# Mutating a nanobody against a Stappia DUF6916 protein

The nanobody covered a surface made mostly of β-strands on its target, a DUF6916 domain-containing protein from Stappia. Hydrophobic side chains formed much of this patch, with glutamates and a glutamine offering polar partners. All structures and binding effects described here were predicted by computation, and none was measured.

Target sequence: MNDWPALEILTMEDFETRRHRKLHLAAGGETMPLEITEITKMGQSQRNGGAFSVVFRGPSEPVVDQGVHCLEFEGMKPLEIFLVPVGEDDGGRLYEAVFG

Starting nanobody: QVQLQESGGGLVQAGGSLRLSCAASGTISNEIFVGWYRQAPGKERELVAGIISSGRTYYADSVKGRFTISRDNAKNTVYLQMNSLKPEDTAVYYCAVYLFSPGGGVIVLAYWGQGTQVTVSS

Backbone model:
Amino acid sequence: MNDWPALEILTMEDFETRRHRKLHLAAGGETMPLEITEITKMGQSQRNGGAFSVVFRGPSEPVVDQGVHCLEFEGMKPLEIFLVPVGEDDGGRLYEAVFG
Amino acid sequence: QVQLQESGGGLVQAGGSLRLSCAASGTISNEIFVGWYRQAPGKERELVAGIISSGRTYYADSVKGRFTISRDNAKNTVYLQMNSLKPEDTAVYYCAVYLFSPGGGVIVLAYWGQGTQVTVSS
Repeated sequence: MNDWPALEILTMEDFETRRHRKLHLAAGGETMPLEITEITKMGQSQRNGGAFSVVFRGPSEPVVDQGVHCLEFEGMKPLEIFLVPVGEDDGGRLYEAVFG
Repeated sequence: QVQLQESGGGLVQAGGSLRLSCAASGTISNEIFVGWYRQAPGKERELVAGIISSGRTYYADSVKGRFTISRDNAKNTVYLQMNSLKPEDTAVYYCAVYLFSPGGGVIVLAYWGQGTQVTVSS
């Protein structure tokens, strides 16, 4: 299992290069498939490459509350990130993480 | 430190409107998210509406089309416009701000207001 860089140094590339991998949200016995739908530059910050956001799509139900959640990309150690539900589209419920 | 103060709650008849305000004092930097939550007696607190620093907004299904979150950066204030109120909207409403933790890996700092009561009578 590969480790992630520290959260403070993650970049858009860390997510873009893994966009094709299977991804699940896991917490306390629940697992749900997620997929990345957007990776967007947000501007300047101390982070290398600037601030960015990632939008994930999951099932319409259940809805995950905002908070720190565990993401499991295939072949990677778990990544804990703050997610906020931001809406729905035809494919399901949308969640956003911001890295600033 | 951030201090948040809600106002604008009260008693209103069903079908009526209220506008809640959340005024922030202190230094706010590295904001991720600001939102309105509500908690009815005997229920868990739920996110009602929010603004993410990316500019996206969120609304709970139960309030879509009736509630609008907005922000006045000059006044450092977040608003919740609540229209077509129903008795089931009765709750204590809280605002909260989530910030990036200084030097931390995980965003952990959340600041909460004291809450404002909204009561919708039939």

Residues are numbered sequentially along each chain, without an antibody numbering scheme. At the start, the binder's CDR1 residues Ile32 and Phe33 lay against target Phe82 and Val84, respectively. CDR2 met the region around target Val86 and Glu96, while CDR3 and framework Tyr37 reached target Gln66. Each round mutated the working design, the best so far, and was compared with it.

## Round 1: R56L/Y98L

R56L/Y98L ranked far worse than the starting design. In CDR2, Arg56 had formed salt bridges with target Glu38 and Glu96. In CDR3, Tyr98 had hydrogen-bonded to target Gln66 and rested against Phe82. Leucine supplies neither charge nor a hydrogen-bonding side chain, but the variant could not be placed reliably, leaving its new contacts unknown.

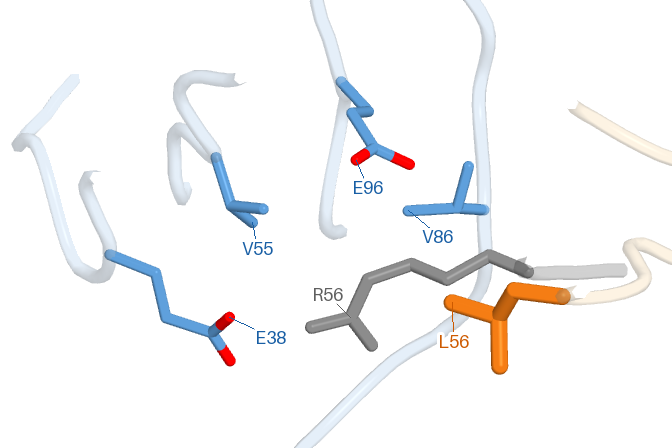
R56L laid onto the earlier pose, with the old side chain gray, the new one orange, and target Glu38, Val55, Val86 and Glu96 blue. Each close-up shows one of several predicted models, with close polar atoms joined by dashes; the description keeps to bonds found in a majority of the models.

## Round 2: I52Y/S54H

The CDR2 pair I52Y/S54H also ranked far worse. Binder Ile52 had nestled among target Val84, Val86, Glu96 and Val98, while binder Ser54 touched target Met42 and hydrogen-bonded to Glu96. Both replacements added rings that may have crowded this region, although no dependable binding geometry emerged to confirm it.

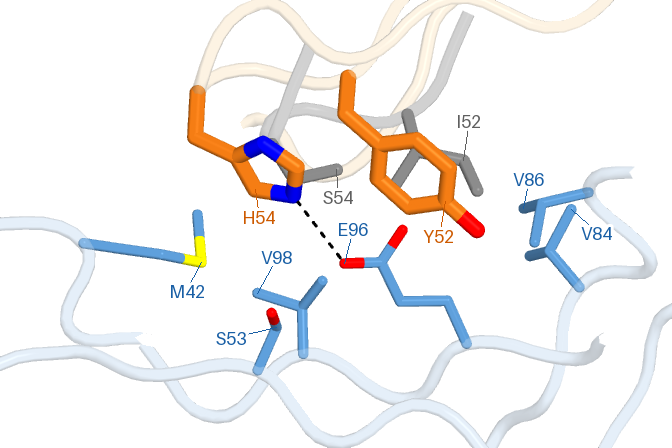
I52Y/S54H with target Met42, Val84, Val86, Glu96 and Val98.

## Round 3: I52H/G105Y

With I52H/G105Y, the nanobody ranked worse, and its placement was uncertain. Histidine put a polar ring where binder Ile52 had met the target's valines, plausibly a poor chemical match. CDR3 Gly105 had only grazed target Leu7, but replacing glycine can restrict a loop, so either mutation could have contributed.

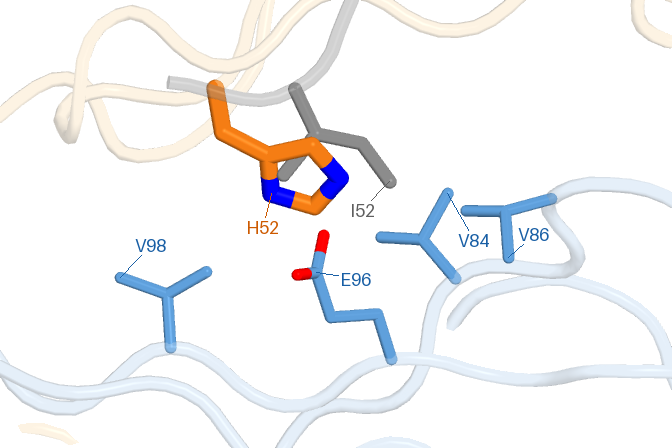
I52H beside target Val84, Val86, Glu96 and Val98.

## Round 4: S54E/Y98N

S54E/Y98N ranked far worse and gave no trustworthy arrangement of the complex. Glutamate brought a negative charge where binder Ser54 had hydrogen-bonded to target Glu96, suggesting repulsion. Asparagine at binder position 98 could still form hydrogen bonds in principle, but lacked the ring that had met target Phe82.

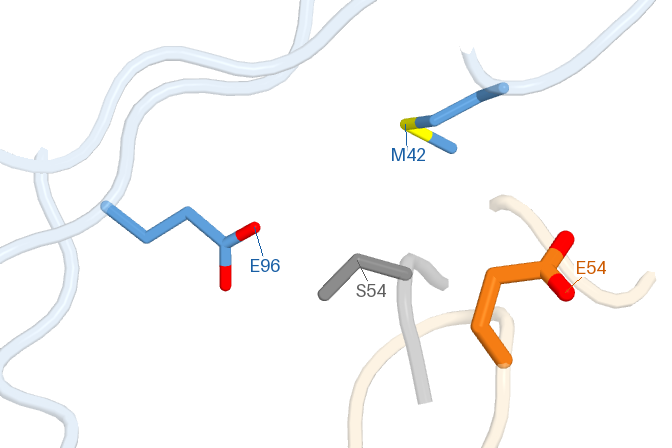
S54E overlaid on the earlier pose, with target Met42 and Glu96.

## Round 5: R56M/T57R

The adjacent mutations R56M/T57R ranked far worse. They effectively moved the CDR2 arginine away from its salt-bridging position to one where threonine had scarcely met target Val86. The new contacts were unresolved, but keeping a positive charge nearby was apparently not enough to serve target Glu38 and Glu96.

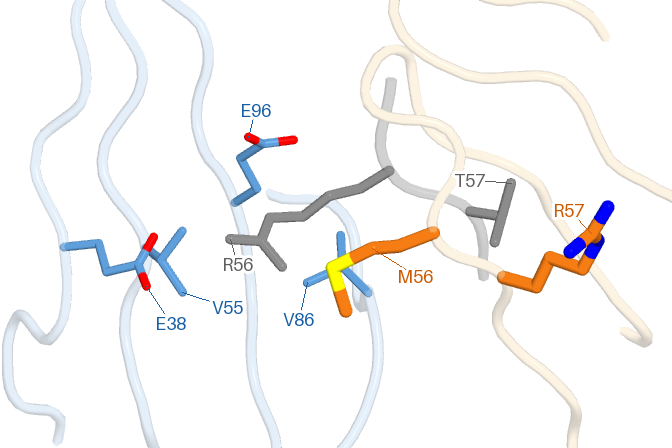
R56M/T57R with target Glu38, Val55, Val86 and Glu96.

## Round 6: S53Y/R56K

A far worse ranking followed S53Y/R56K, with no settled placement. Lysine kept the charge of binder Arg56 but lacked the broad guanidinium group suited to bridging the target's glutamates. Tyrosine added bulk where CDR2 Ser53 had lightly brushed target Met42 and Val98, so lysine could not be blamed alone.

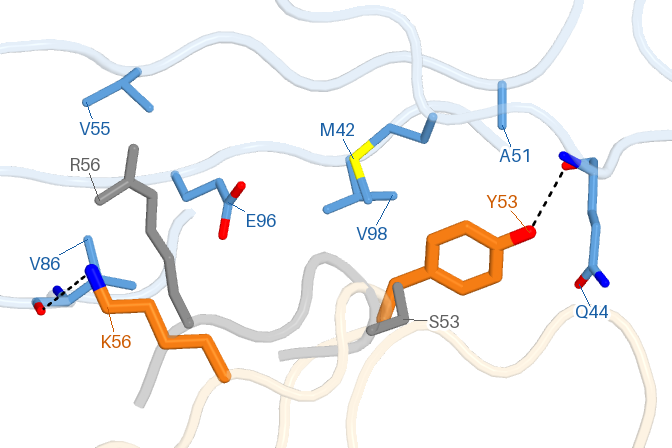
S53Y/R56K among target residues including Met42, Val86, Glu96 and Val98.

## Round 7: Y58F/V106W

Y58F/V106W ranked far worse. CDR2 Tyr58, which had leaned on target Pro85, lost its hydroxyl. CDR3 Val106, which had contacted target Leu7 and Val68, became much larger. Tryptophan may have been too bulky there, though the modelled complex was too uncertain to show this.

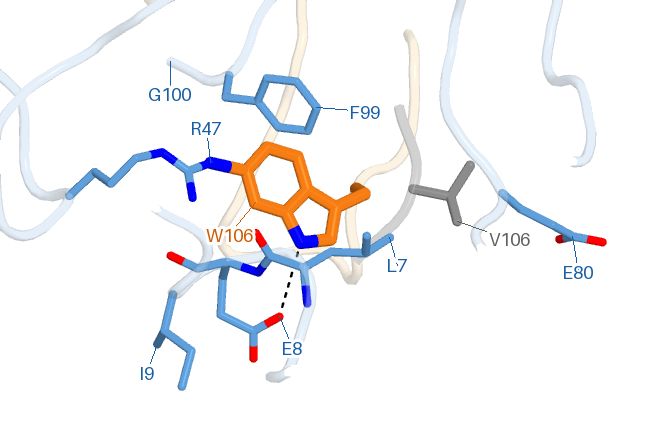
V106W with target residues including Leu7, Glu80 and Phe99.

## Round 8: Y58F/V106E

The related pair Y58F/V106E likewise ranked far worse and could not be positioned with confidence. Glutamate at binder position 106 may have been costly to bury beside hydrophobic target Leu7 and Val68. Because this round shared Y58F with the previous one, the missing hydroxyl was another possible cause.

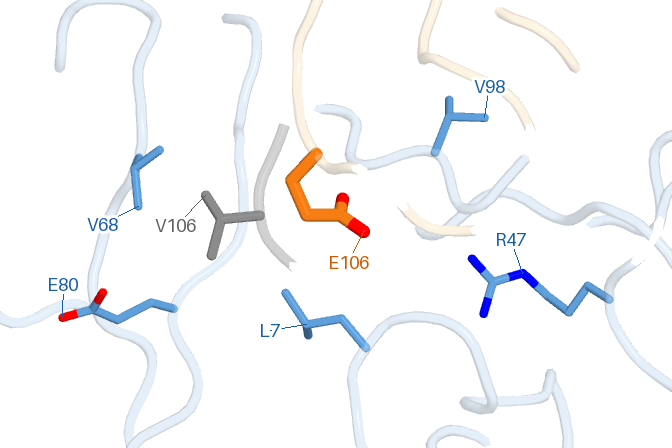
V106E with target Leu7, Arg47, Val68, Glu80 and Val98.

## Round 9: R56G/F100N

R56G/F100N left the nanobody ranked far worse, with its orientation unresolved. Glycine removed the entire side chain that had paired with target Glu38 and Glu96 and lain along Val86. CDR3 Phe100 had made only marginal contact with target Val98, so losing arginine seemed the likelier cause.

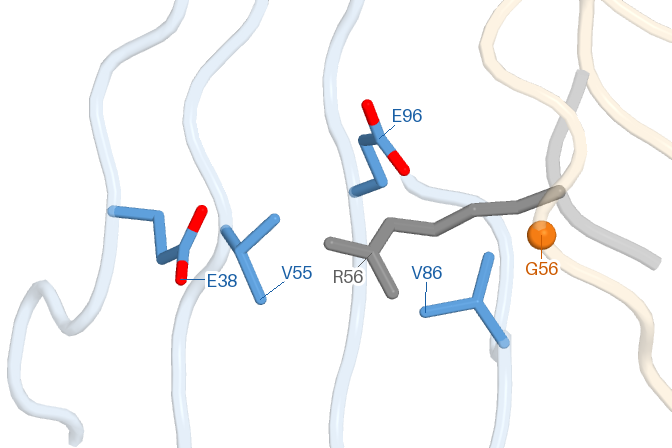
R56G near target Glu38, Val55, Val86 and Glu96.

## Round 10: Y98L/G105K

Together, the CDR3 mutations Y98L/G105K ranked far worse. Leucine removed the aromatic ring beside target Phe82 and the hydroxyl suited to target Gln66, while lysine replaced a flexible glycine near target Leu7. With no reliable complex, poorer packing and an altered loop both remained possible.

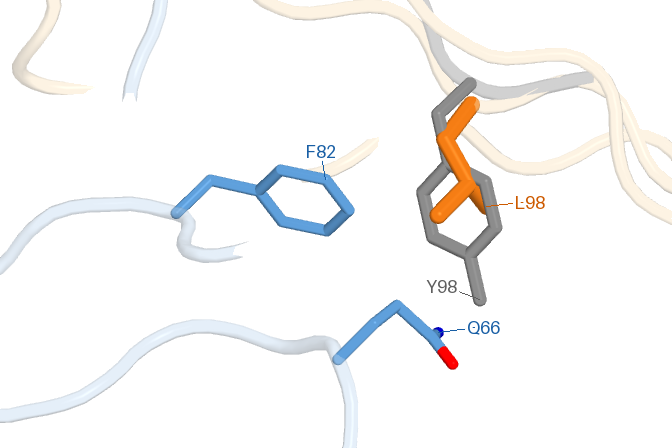
Y98L superimposed on the earlier pose, with target Gln66 and Phe82.

## Round 11: Y58F/G103E

Y58F/G103E ranked far worse, so the starting sequence remained the working design. CDR3 Gly103 had skimmed target Glu8, which might repel an incoming glutamate. The variant's placement was doubtful, as with the other Y58F pairs, yet the old contact with target Pro85 did not explain why binder Tyr58 would need its hydroxyl.

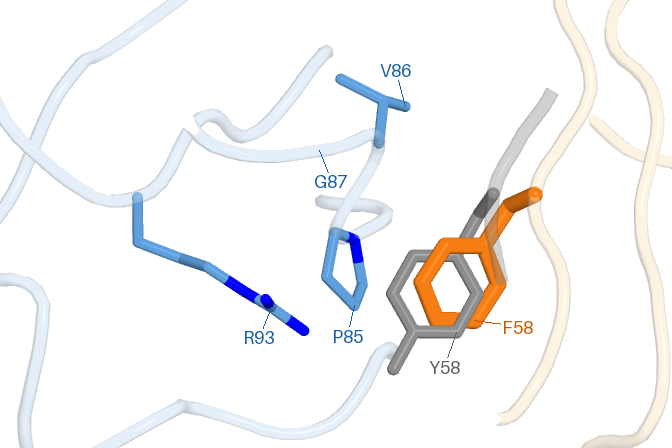
Y58F beside target Pro85, Val86, Gly87 and Arg93.

## Round 12: Y98W/G103Y

Y98W/G103Y ranked better and became the working design. Binder Trp98 gave up tyrosine's hydrogen bond to target Gln66 and instead lay against both Gln66 and Phe82. Considered alongside the leucine and asparagine variants, this suggested that a broad aromatic face mattered more here than the hydrogen bond. Binder Tyr103 made no persistent target contact, although it could have helped by shaping CDR3.

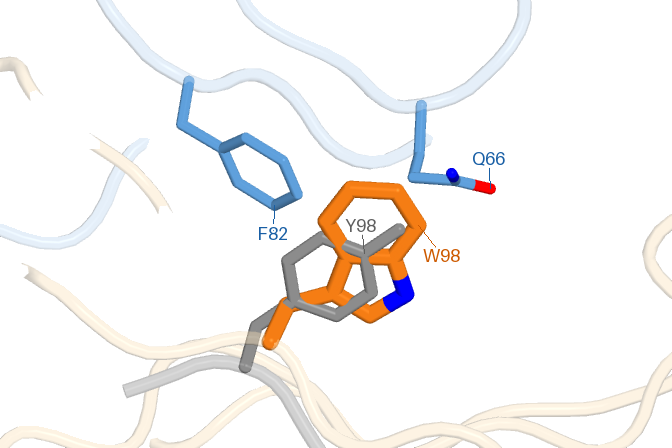
Y98W with target Gln66 and Phe82.

## Round 13: S54V/F100W

Against the new working design, S54V/F100W ranked worse. Valine lacked the hydroxyl with which binder Ser54 could hydrogen-bond to target Glu96, and tryptophan enlarged the ring at CDR3 position 100. Lost polarity or crowding might have been responsible, but the new contacts could not be established.

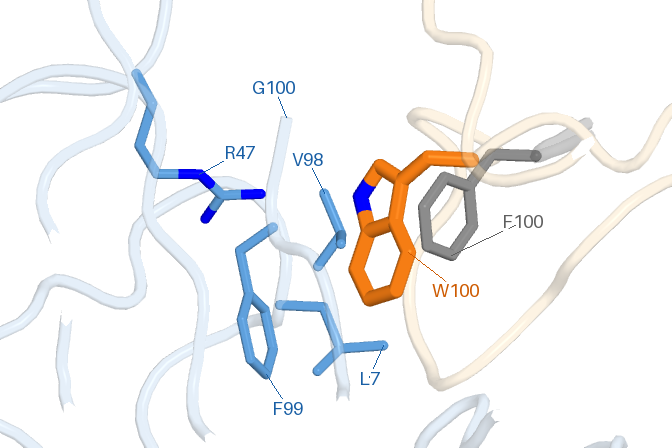
F100W with target Leu7, Arg47, Val98, Phe99 and Gly100.

## Round 14: S54R/R56W

The variant carrying S54R/R56W ranked far worse and had no well-defined position on the target. Tryptophan could not reproduce the salt bridges of binder Arg56. An arginine at binder position 54 did not compensate, perhaps because the space beside target Met42 and Glu96 suited a much shorter side chain.

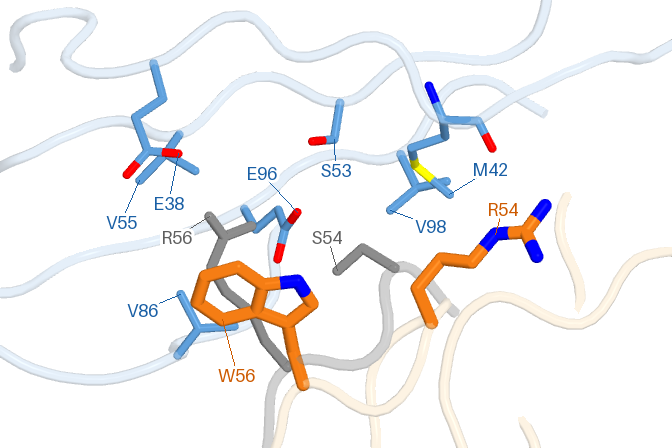
S54R/R56W laid onto the earlier pose, with target residues including Glu38, Met42, Val86 and Glu96.

## Round 15: I52L/V106S

I52L/V106S ranked far better, and both mutations were carried forward. Binder Leu52 kept the contacts that isoleucine had made in the working design, with target Val84, Glu96 and Val98. Binder Ser106 still touched target Leu7, as valine had, and added a hydrogen bond to its backbone. Even a hydrophobic residue offers polar partners through its main chain.

Elsewhere, binder Phe33 gained contact with target Gln66 and Phe82, and framework Leu47 with target Gln66. Binder Asp61 lost both a salt bridge to target Arg93 and a like-charge approach to target Glu88. The nanobody may have settled more snugly overall, but the contributions of the two mutations could not be separated.

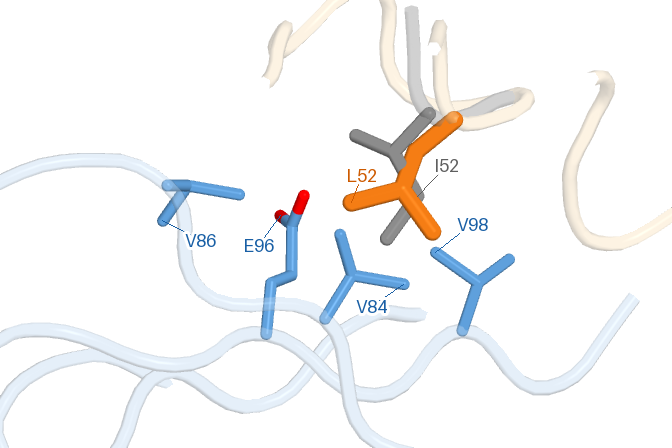
I52L among target Val84, Val86, Glu96 and Val98.

## Round 16: S54K/R56G

S54K/R56G ranked far worse than the updated working design. It removed both CDR2 side chains that had made polar bonds to target Glu96, and no credible placement remained. Lysine at binder position 54, like arginine before it, seemed unable to stand in for the charge at position 56.

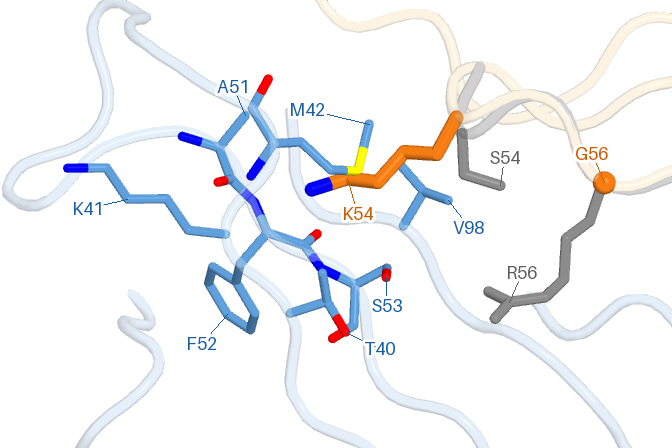
S54K/R56G overlaid on the earlier pose, with target residues including Thr40, Met42, Ser53 and Val98.

## Round 17: F33L/L52F

The exchange F33L/L52F ranked far worse. CDR1 Phe33 had spanned target Gln66, Phe82 and Val84, while binder Leu52 met target Val84, Glu96 and Val98. The new geometry was uncertain, but since overall composition was unchanged, the result suggested that the shape of each hydrophobic side chain mattered.

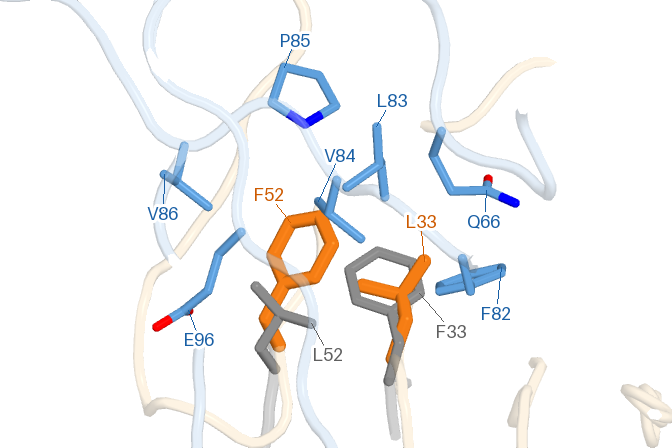
F33L/L52F superimposed on the earlier pose, with target residues including Gln66, Phe82, Val84 and Glu96.

## Round 18: T57V/G105A

T57V/G105A ranked worse and was set aside. Binder Thr57 had brushed target Pro85 and Val86, and valine kept only the faint Val86 contact. Binder Ala105 rested against target Ala6 and Leu7, whereas glycine had merely grazed target Glu8. These contacts did not explain the decline, though reduced loop flexibility was one possibility.

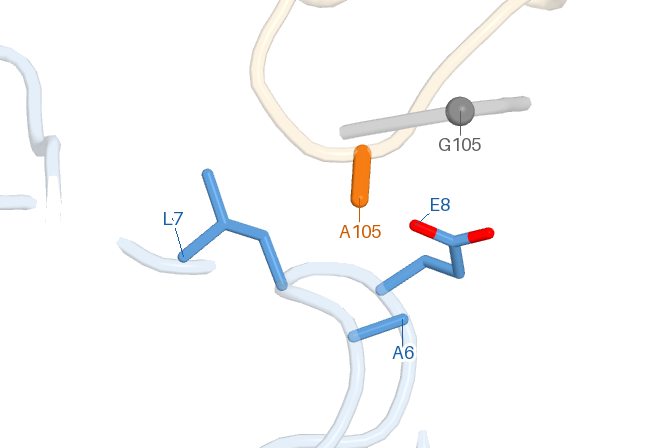
G105A beside target Ala6, Leu7 and Glu8.

## Round 19: F100Y/L109I

With F100Y/L109I, the nanobody ranked better, and both mutations were kept. In the working design, binder Phe100 had lain against target Leu7 and Phe99. Tyrosine preserved those contacts, reached target Phe82 and hydrogen-bonded to its backbone. The added hydroxyl was a plausible source of the gain, as neither leucine nor isoleucine at CDR3 position 109 consistently touched the target. An indirect effect of L109I was not excluded.

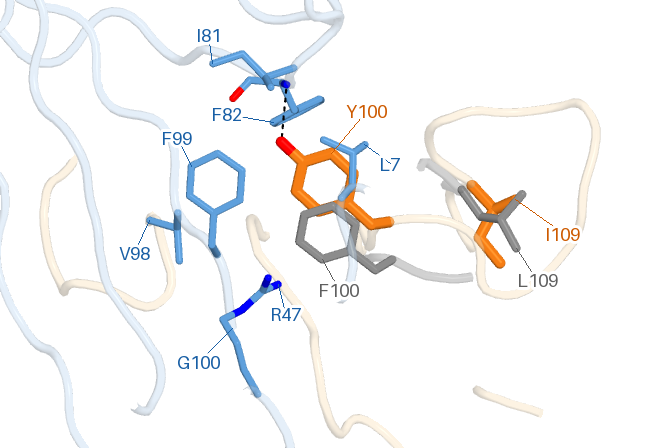
F100Y/L109I with target residues including Leu7, Ile81, Phe82 and Phe99.

## The final design

The best design overall carried I52L/Y98W/F100Y/G103Y/V106S/L109I. It ranked far better than the start, and its interface was predicted with confidence.

Final nanobody: QVQLQESGGGLVQAGGSLRLSCAASGTISNEIFVGWYRQAPGKERELVAGILSSGRTYYADSVKGRFTISRDNAKNTVYLQMNSLKPEDTAVYYCAVWLYSPYGGSIVIAYWGQGTQVTVSS

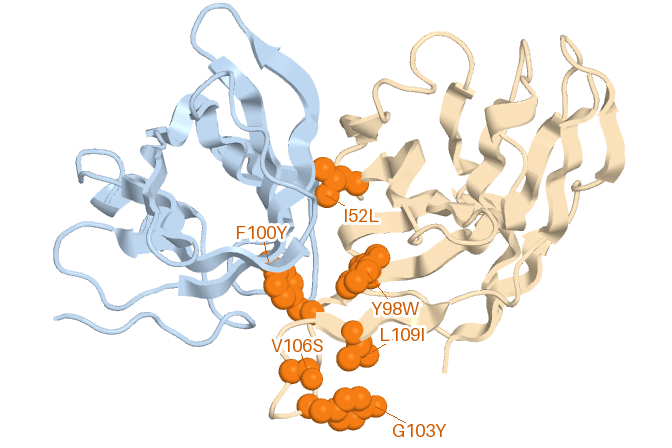
The whole final complex, with the target pale blue, the binder pale orange, and side chains that differ from the start as orange spheres.

## What the target wanted from a binder

The predictions favored hydrophobic and aromatic cover around target Phe82, supplied by binder Ile32, Phe33, Trp98, Tyr100 and Val108. A broad ring appeared to suit position 98, and a ring with a hydroxyl for the target backbone suited position 100. Binder Ile107 extended the cover to target Val68 and Glu80, while framework Tyr37 and Leu47 met target Gln66.

In CDR2, the favored arrangement was aliphatic Leu52 against the target's valines, small polar Ser54 bonding to target Glu96, Arg56 bridging target Glu38 and Glu96, and Tyr58 on target Pro85. Serine was also favored at binder position 106, although its bond to target Leu7 was not among the final design's contacts.

Because mutations always came in pairs, advice on any single position remained an inference. On the binder, the predictions argued against replacing Arg56 or moving its charge, putting rings at 52, enlarging Ser54, and losing the aromatic ring at 33 or 98. They also disfavored removing the Tyr58 hydroxyl, replacing Gly105, and placing a bulky or acidic side chain at 106.